Mutating an antibody Fv against a Bolinopsis microptera protein

The target was NPC intracellular cholesterol transporter 2-like from Bolinopsis microptera, possibly a single domain of it: MVSPRTFLFLFFSLCVCYGVDLAHKDCGSTGEVIKVFSEDCADPVCKAKKGHSYQIQMEFKPAGQVTTLKALLYGVISGIPIPFPLPQPDGCVACGNVCPISAATDSTYSAALKVESAYPAIKIVSRWILQDQDSVKVICIEIPVVIIS

The starting Fv, numbered sequentially along each chain: VH: EVQLQESGPSLVKPSQTLSLTCSVTGDSITSDVWSWIRKFPGNKLEYMGYIFYAGFTYYHPSLKSRISITRDTSKNQYYLQLNSVTTEDTATYYCARGDMAYWGQGTSVTVSS VL: DIVLTQSPATLSVTPGDSVSLSCRASQSIHTYLHWYQQKSHESPRLLIKYANKRASGIPSRFSGSGSGTDFTLSINSVETEDFGMYFCQQSEEEHITFGGGTKLEIK

Folding the sequences together gives this model.
Amino acid sequence: MVSPRTFLFLFFSLCVCYGVDLAHKDCGSTGEVIKVFSEDCADPVCKAKKGHSYQIQMEFKPAGQVTTLKALLYGVISGIPIPFPLPQPDGCVACGNVCPISAATDSTYSAALKVESAYPAIKIVSRWILQDQDSVKVICIEIPVVIIS
Amino acid sequence: EVQLQESGPSLVKPSQTLSLTCSVTGDSITSDVWSWIRKFPGNKLEYMGYIFYAGFTYYHPSLKSRISITRDTSKNQYYLQLNSVTTEDTATYYCARGDMAYWGQGTSVTVSS
Amino acid sequence: DIVLTQSPATLSVTPGDSVSLSCRASQSIHTYLHWYQQKSHESPRLLIKYANKRASGIPSRFSGSGSGTDFTLSINSVETEDFGMYFCQQSEEEHITFGGGTKLEIK
């Protein structure tokens, strides 16, 4: 029996090679951020419509060995970082990664985010964190997003 | 102009539940993050928690077992409930909008026999 | 918890003096540091957001600086209405914390 989540993940979670480079800022990455992009955005500051899904992809190199990798997403709304669930928070299985990941190995994390109709139409900063087994922030980046109706 | 106003009892007995209301005018509580903060005697501020439009809440870990933040969007109000209070809960309680540019006047609550 | 340590605890000055208040974080909070003023019998008033951006309506004599763990609120030419408590607050994580405060008082 194929799980609906498993089917959706395999069908919609394939990592891509192209998209619009997204504006972003570092917030404490210990690894190297290579690029951050989306095939679903038209501009470097993504205008995300309610009811639509947006794939965000980041490519990186960890500074040391990573045996577990947990992805976290926060929406920074009016200065408060609010956690949002990710459909695949395990970075060891995303985009063909296999843990342990050796230092300096080209690695990818991607997530498709649904903009719920209940979200307010506001400008937010999305804060993306990939944590290793020691809760070290391998990646910490902030990506501005404008949620529109 | 956004305005927030706290209301509720100024005196609560130990072991009882403290219930406070924040009434908001000039903005809809459906569009932002809405917070409760308290100031203890001695000027120590503690962030108690928030409620976000979709019903997401956050609570200070030391309060997690006793606190509830709820809202009524039809009245444009949100609420603080703190169960099993002790004298250590004596404080001035404030409501604030998430960017904390707008605060209520504060309401002084004493927990005493 | 991210601990914010403010110093000095009390700063006594004469109107017209220029002063600096310190806030030090127990770990990097990048620029997610905010400053508030609270006068007696009033609610806190947001002064500076994101380390160095004045909030709407705040006089230009208030400025903020710093990043990482060390932050400063500067008041150029203190006015009589500036006396009161000053608090820093971090928003690096949803577990928001405040500093212990600095009392600015007339000498």
């Amino acid at each position: 029996m194929v799980s609906p989540r498993t089917f959706l993940f395999l069908f919609f979670s394939l990592c891509v090679c192209y998209g619009v480079d997204l504006a972003h800022k570092d917030c404490g990455s210990t690894g190297e951020v290579i690029k951050v992009f989306s095939e679903d955005c038209a501009d470097p500051v993504c205008k995300a419509k309610k009811g639509h899904s947006y794939q965000i992809q980041m490519e990186f190199k960890p500074a040391g060995q990573v045996t577990t990798l947990k992805a976290l997403l926060y929406g920074v709304i009016s200065g408060i970082p609010i956690p949002f669930p990710l459909p695949q928070p395990d970075g060891c299985v995303a985009c063909g990664n296999v843990c342990p990941i050796s230092a300096a190995t080209d690695s990818t994390y991607s997530a498709a985010l649904k903009v719920e109709s209940a979200y307010p139409a506001i400008k937010i900063v999305s804060r993306w964190i990939l944590q290793d087994q020691d809760s070290v922030k391998v990646i910490c980046i902030e990506i501005p997003v404008v949620i529109i109706s | 102009e956004v305005q927030l106003q706290e209301s509720g009892p100024s005196l609560v007995k130990p072991s009882q539940t403290l219930s406070l209301t924040c009434s908001v005018t000039g903005d809809s509580i459906t569009s932002d993050v809405w917070s409760w903060i308290r100031k203890f005697p001695g000027n120590k501020l503690e962030y108690m928690g928030y409620i976000f439009y979709a019903g997401f809440t956050y609570y200070h870990p030391s309060l997690k077992s006793r606190i509830s933040i709820t809202r009524d969007t039809s009245k444009n109000q949100y609420y603080l409930q703190l169960n099993s209070v002790t004298t250590e809960d004596t404080a001035t309680y404030y409501c604030a909008r998430g960017d904390m540019a707008y605060w209520g006047q504060g309401t002084s609550v004493t927990v005493s026999s | 918890d991210i601990v914010l340590t403010q110093s000095p605890a009390t700063l006594s000055v004469t109107p017209g003096d220029s002063v600096s208040l310190s806030c030090r974080a127990s770990q990097s909070i990048h620029t997610y540091l905010h400053w508030y003023q609270q006068k007696s019998h009033e609610s806190p008033r947001l002064l500076i957001k994101y380390a160095n951006k004045r909030a709407s309506g705040i006089p230009s004599r208030f400025s903020g600086s710093g990043s990482g763990t060390d932050f400063t609120l500067s008041i150029n030419s203190v006015e009589t209405e500036d006396f009161g408590m000053y608090f820093c607050q971090q928003s690096e994580e949803e577990h928001i914390t405040f500093g212990g405060g600095t009392k600015l008082e007339i000498k």

Every structure and every statement about binding here came from computation, not from experiment.

1. The first step made the light-chain mutation E92D in CDR-L3. Glu92 formed a salt bridge with target Lys137 and a backbone hydrogen bond to target Arg127. Predicted affinity was essentially unchanged, and the starting design remained the parent sequence. Asp92 kept both interactions, suggesting that a shorter acid could still reach the lysine.

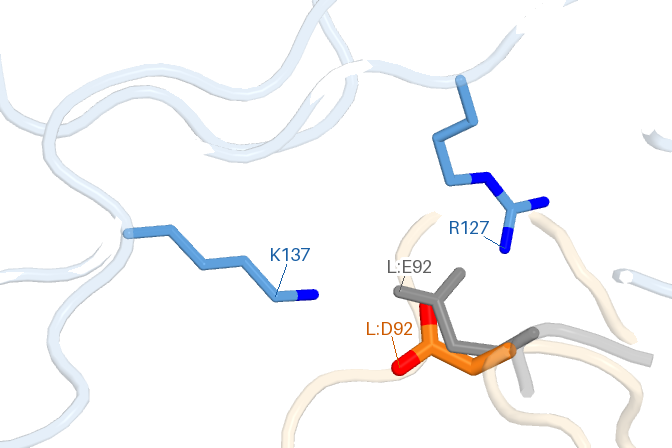
Light-chain E92D is shown with target Arg127 and Lys137, with the old side chain gray, the new one orange and target residues blue. In every panel, a dashed line is a polar contact in that particular model; a bond that most other predictions lack is treated as absent in the text.

2. Light-chain S91L/E92D/I96L changed CDR-L3 more broadly. Besides the Glu92 contacts, Ser91 hydrogen-bonded to the backbone of target Gly79, and Ile96 packed against target Ile80. Predicted affinity increased greatly, and this variant became the parent sequence. Leu91 lay lightly against target Gly79, Ile80, Pro81 and Arg127, Leu96 brushed Ile80 and Pro81, and Asp92 retained only its salt bridge. Heavy-chain Asp99 lost its contacts with target Ser78. The leucines may have suited this largely nonpolar patch, but neither was tested alone, and such light contacts did not explain so large a gain.

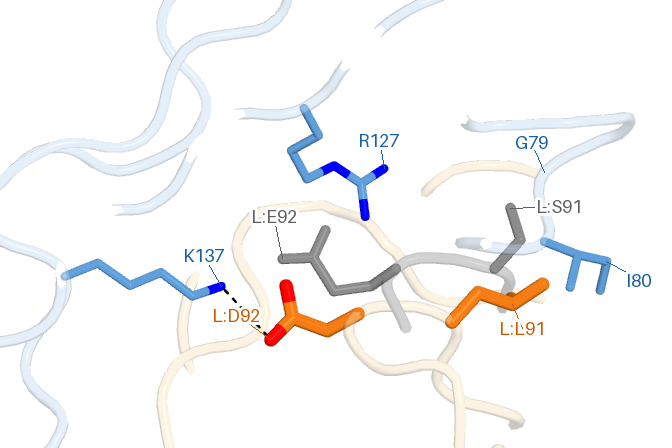
Light-chain E92D and S91L are shown with target Gly79, Ile80, Arg127 and Lys137.

3. Heavy-chain D32R/F52G was combined with light-chain S28E. Heavy-chain Asp32 hydrogen-bonded to target Ser78, Phe52 packed against target Ile77 and Ile82, and light-chain Ser28 grazed target Lys137. The combination was expected to hurt and was discarded. Arg32 lost the hydrogen bond, Gly52 made no lasting contact, and Glu28 remained only loosely near the lysine. New contacts from heavy-chain Val33 and Asp99 to Ser78 evidently did not compensate. Losing the aromatic ring was a plausible cause, though the mutations could not be judged separately.

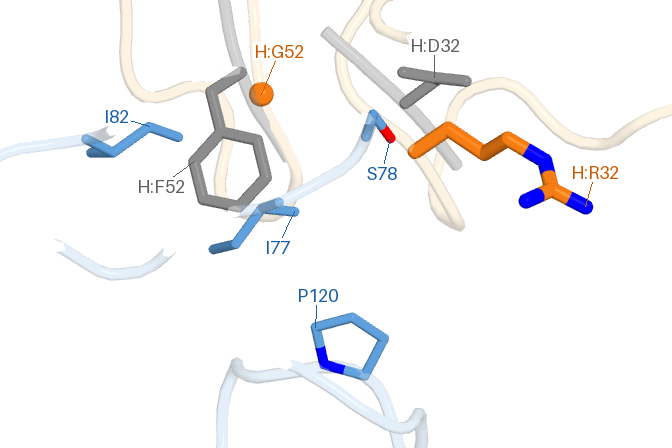
Heavy-chain F52G and D32R are shown with target Ile77, Ser78, Ile82 and Pro120.

4. Light-chain Y50N replaced a CDR-L2 tyrosine that made only glancing contact with target Gly79. Predicted affinity increased, and the mutation entered the parent sequence. Asn50 had no persistent contact with the target, so no new interaction accounted for the gain. Removing a bulky ring may have eased the fit beside the target loop.

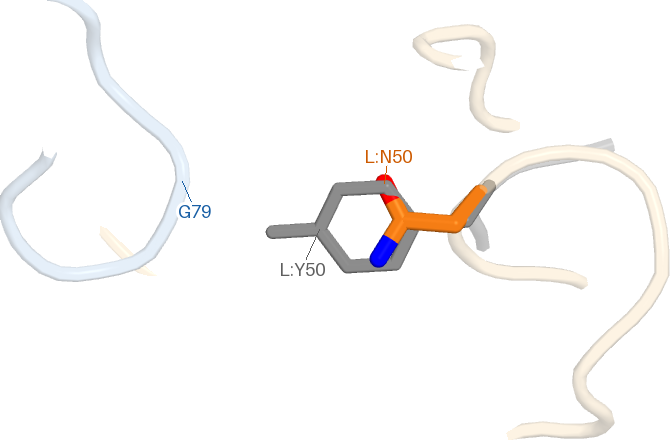
Light-chain Y50N is shown with target Gly79.

5. Heavy-chain F52D altered the CDR-H2 phenylalanine, which in the current parent sequence rested on target Ile77, Ile82 and Pro120. This mutation decreased predicted affinity and was not kept. Asp52 only brushed Ile82, although neighboring heavy-chain Tyr53 picked up contact with Ile77. A small charged group was probably a poor cover for these hydrophobic side chains, consistent with the result for the glycine variant in step 3.

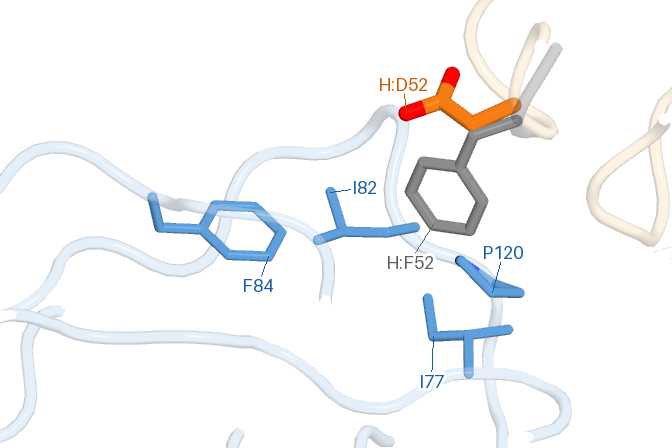
Heavy-chain F52D is shown with target Ile77, Ile82, Phe84 and Pro120.

6. Next came light-chain H30S/Y32F/L91D. In CDR-L1, His30 packed against target Cys27, while Tyr32 packed against target Cys27, Arg127 and Glu142 and hydrogen-bonded to that glutamate. Leu91 lightly touched target Gly79, Ile80, Pro81 and Arg127. Predicted affinity decreased sharply, so the parent sequence stood. Ser30 traded its packing for a hydrogen bond to target Lys137. Phe32 lay on target Cys27, Arg127 and Cys140 but, lacking a hydroxyl, lost the bond to Glu142. Asp91 no longer reached Ile80. Both the missing hydroxyl and a charge beside nonpolar residues could have contributed.

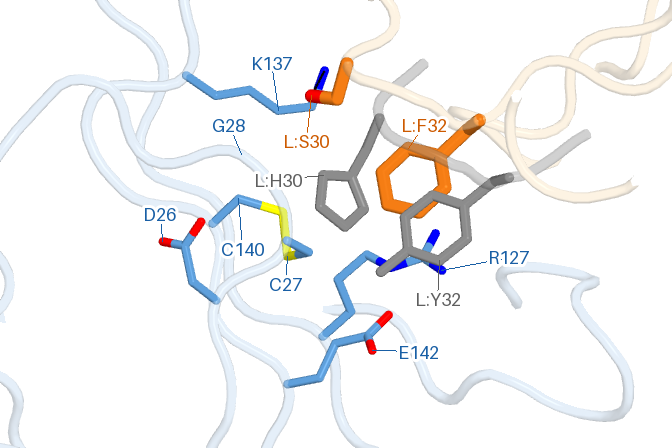
Light-chain Y32F and H30S are shown with target Asp26, Cys27, Gly28, Arg127, Lys137, Cys140 and Glu142.

7. Heavy-chain F52Y added a hydroxyl to the ring that covered target Ile77, Ile82 and Pro120. It was expected neither to help nor to hurt, and Phe52 was retained. Tyr52 still packed against both isoleucines, though it lost Pro120, and heavy-chain Tyr53 lost contact with target Tyr119. Taken with the glycine and aspartate variants, this suggested that an aromatic ring on the isoleucines was the important feature.

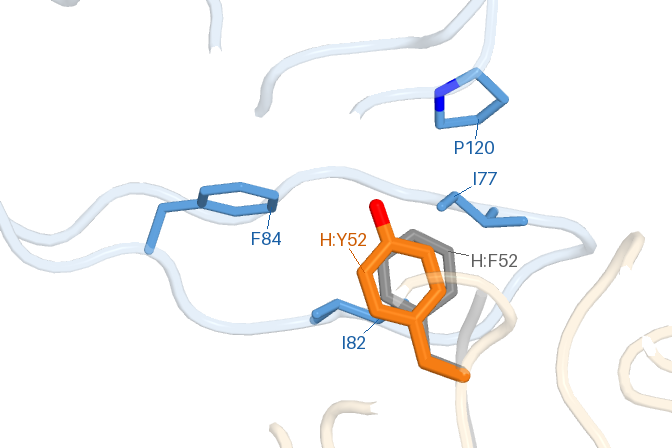
Heavy-chain F52Y is shown with target Ile77, Ile82, Phe84 and Pro120.

8. Heavy-chain Y58N replaced a CDR-H2 tyrosine that had no stable contact with the target. The mutation was expected to help and joined the parent sequence. Asn58 itself merely grazed target Pro83, but the light chain gained interactions: Tyr32 hydrogen-bonded to target Arg127, the Glu94 backbone hydrogen-bonded to target Tyr74, and Leu96 packed against target Pro81. The benefit therefore seemed indirect, perhaps because a smaller side chain let the Fv settle differently.

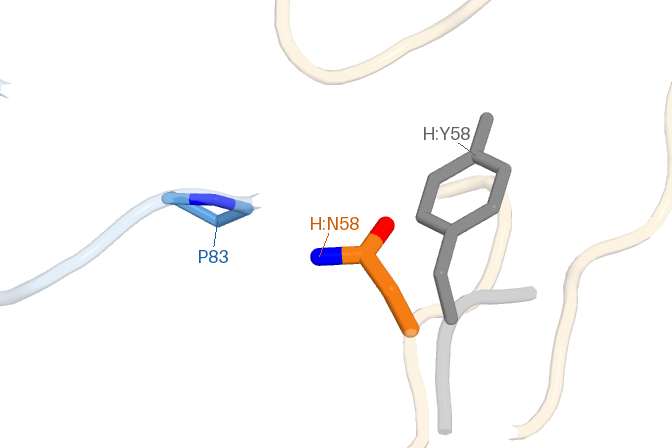
Heavy-chain Y58N is shown with target Pro83.

9. Heavy-chain G98T introduced a side chain in CDR-H3, where Gly98 made faint contact with target Ser78 and Ile80. Predicted affinity decreased, and the glycine stayed. Thr98 packed against Ile80, but light-chain Tyr32 lost its hydrogen bond to target Arg127. The branched side chain may have crowded the interface or restricted a loop conformation that glycine allowed.

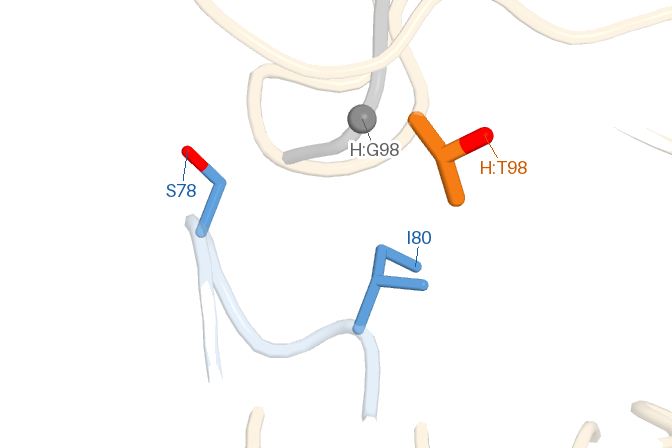
Heavy-chain G98T is shown with target Ser78 and Ile80.

10. This step made light-chain Q27Y/H30I/L91D. Gln27 had no lasting target contact, His30 packed against target Cys27 and hydrogen-bonded to its backbone, and Leu91 bordered target Gly79, Ile80, Pro81 and Arg127. The set was expected to hurt badly and was dropped. Tyr27 also stayed clear of the target. Ile30 packed against target Cys27, Gly28 and Lys137 without the hydrogen bond, and Asp91 again lost Ile80. The light-chain contacts of Glu94 with target Tyr74 and of Leu96 with target Pro81 also disappeared. As in step 6, His30 and Leu91 were replaced together, so the loss could not be assigned to either.

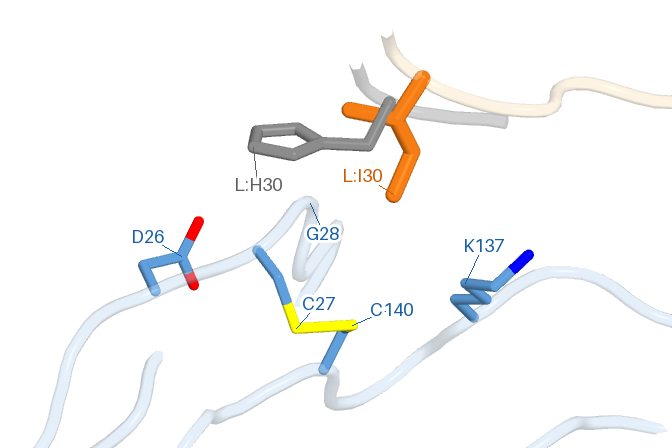
Light-chain H30I is shown with target Asp26, Cys27, Gly28, Lys137 and Cys140.

11. Light-chain L96M changed the CDR-L3 leucine that packed against target Pro81. Predicted affinity held about level, and the parent sequence kept Leu96. Met96 packed against target Ile80 instead, apparently exchanging one hydrophobic contact for another of similar value.

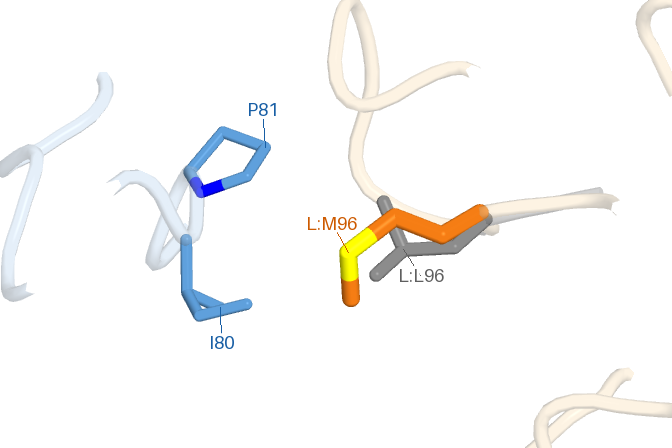
Light-chain L96M is shown with target Ile80 and Pro81.

12. Heavy-chain M100G removed a CDR-H3 side chain that only just reached target Ile80. There was no appreciable change in predicted affinity, and the mutation was not adopted. Gly100 made no consistent target contact, which implied that the methionine had contributed little directly.

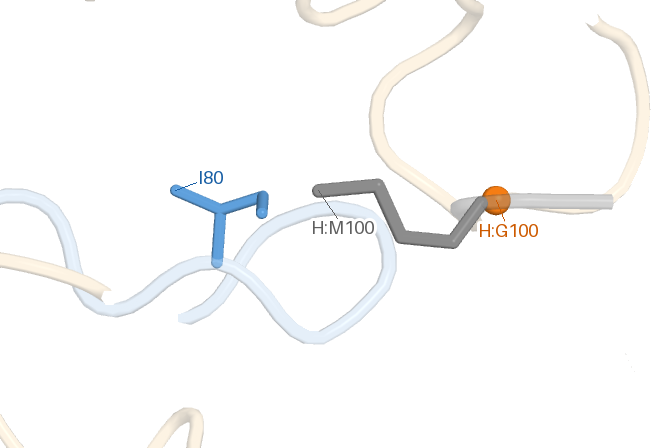
Heavy-chain M100G is shown with target Ile80.

13. Light-chain L91Y placed an aromatic residue where Leu91 lightly met target Gly79, Ile80, Pro81 and Arg127. A large decrease in predicted affinity followed, and the leucine was kept. Tyr91 packed against Gly79 and made a backbone hydrogen bond to Arg127, while light-chain Glu94 lost its bond to target Tyr74. The ring was probably too bulky for the site. Considered with the serine and aspartate variants, this single mutation pointed to a preference for a medium-sized nonpolar side chain.

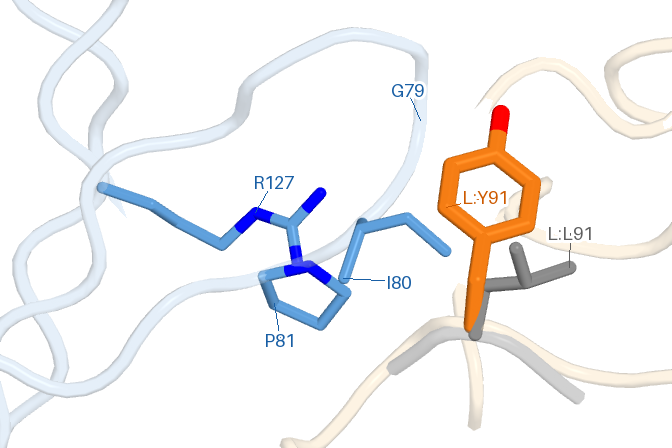
Light-chain L91Y is shown with target Gly79, Ile80, Pro81 and Arg127.

14. Light-chain Y32D replaced the tyrosine that packed against target Cys27, Arg127 and Glu142 and hydrogen-bonded to both charged residues. It was expected to hurt, leaving the parent sequence unchanged. Asp32 formed a salt bridge with Arg127 but gave up the ring's packing and the bond to Glu142. The ion pair apparently could not replace those contacts, and the nearby glutamate may have repelled the new charge.

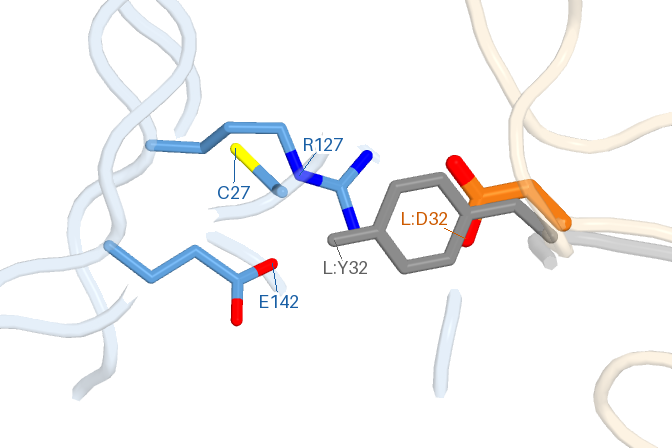
Light-chain Y32D is shown with target Cys27, Arg127 and Glu142.

15. Heavy-chain M100F enlarged the residue that skimmed target Ile80. Predicted affinity stayed much the same, and Met100 was retained. Phe100 packed against Ile80, while light-chain Glu94 and Leu96 lost their contacts with target Tyr74 and Pro81. These changes may have offset each other. Since glycine was also tolerated, the position seemed insensitive to size.

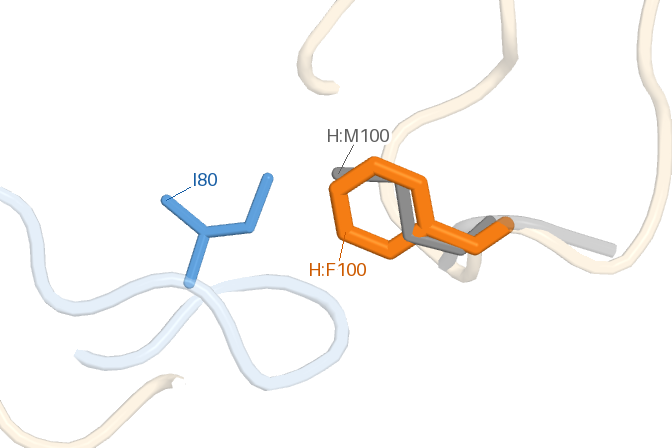
Heavy-chain M100F is shown with target Ile80.

The best design was the parent sequence established in step 8, carrying heavy-chain Y58N and light-chain Y50N/S91L/E92D/I96L. Its predicted affinity was far higher than that of the starting design, and its interface was modelled with confidence.

Its sequence was: VH: EVQLQESGPSLVKPSQTLSLTCSVTGDSITSDVWSWIRKFPGNKLEYMGYIFYAGFTNYHPSLKSRISITRDTSKNQYYLQLNSVTTEDTATYYCARGDMAYWGQGTSVTVSS VL: DIVLTQSPATLSVTPGDSVSLSCRASQSIHTYLHWYQQKSHESPRLLIKNANKRASGIPSRFSGSGSGTDFTLSINSVETEDFGMYFCQQLDEEHLTFGGGTKLEIK

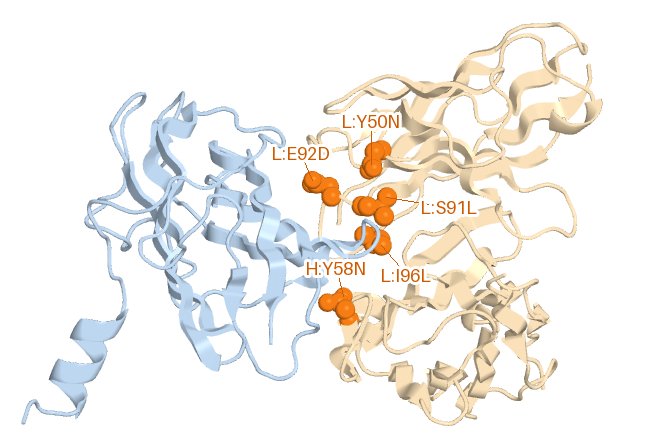
The whole final complex is shown with the target pale blue, the binder pale orange and side chains that differ from the start as orange spheres.

The predictions favored hydrophobic cover over target Ile77, Ile80, Ile82 and Pro120, centered on phenylalanine or tyrosine at heavy-chain position 52. Heavy-chain Val33, Tyr50, Tyr53 and Phe56 extended that cover, though they were never varied. Beside target Ile80 and Pro81, the favored light-chain residues were leucine at 91 and leucine or methionine at 96. On the polar side, light-chain Tyr32 supplied a ring and a hydroxyl to target Arg127 and Glu142, and either acid at light-chain 92 paired with target Lys137. Light-chain His30 and heavy-chain Asp32 hydrogen-bonded to target Cys27 and Ser78, respectively, but neither was tested alone.

The predictions also favored asparagine over tyrosine at light-chain 50 and heavy-chain 58, where the rings had made little or no target contact. They argued against aspartate at heavy-chain 52 or light-chain 32, threonine in place of heavy-chain Gly98, and tyrosine at light-chain 91. Aspartate at light-chain 91 was also suspect, although it appeared only alongside other mutations.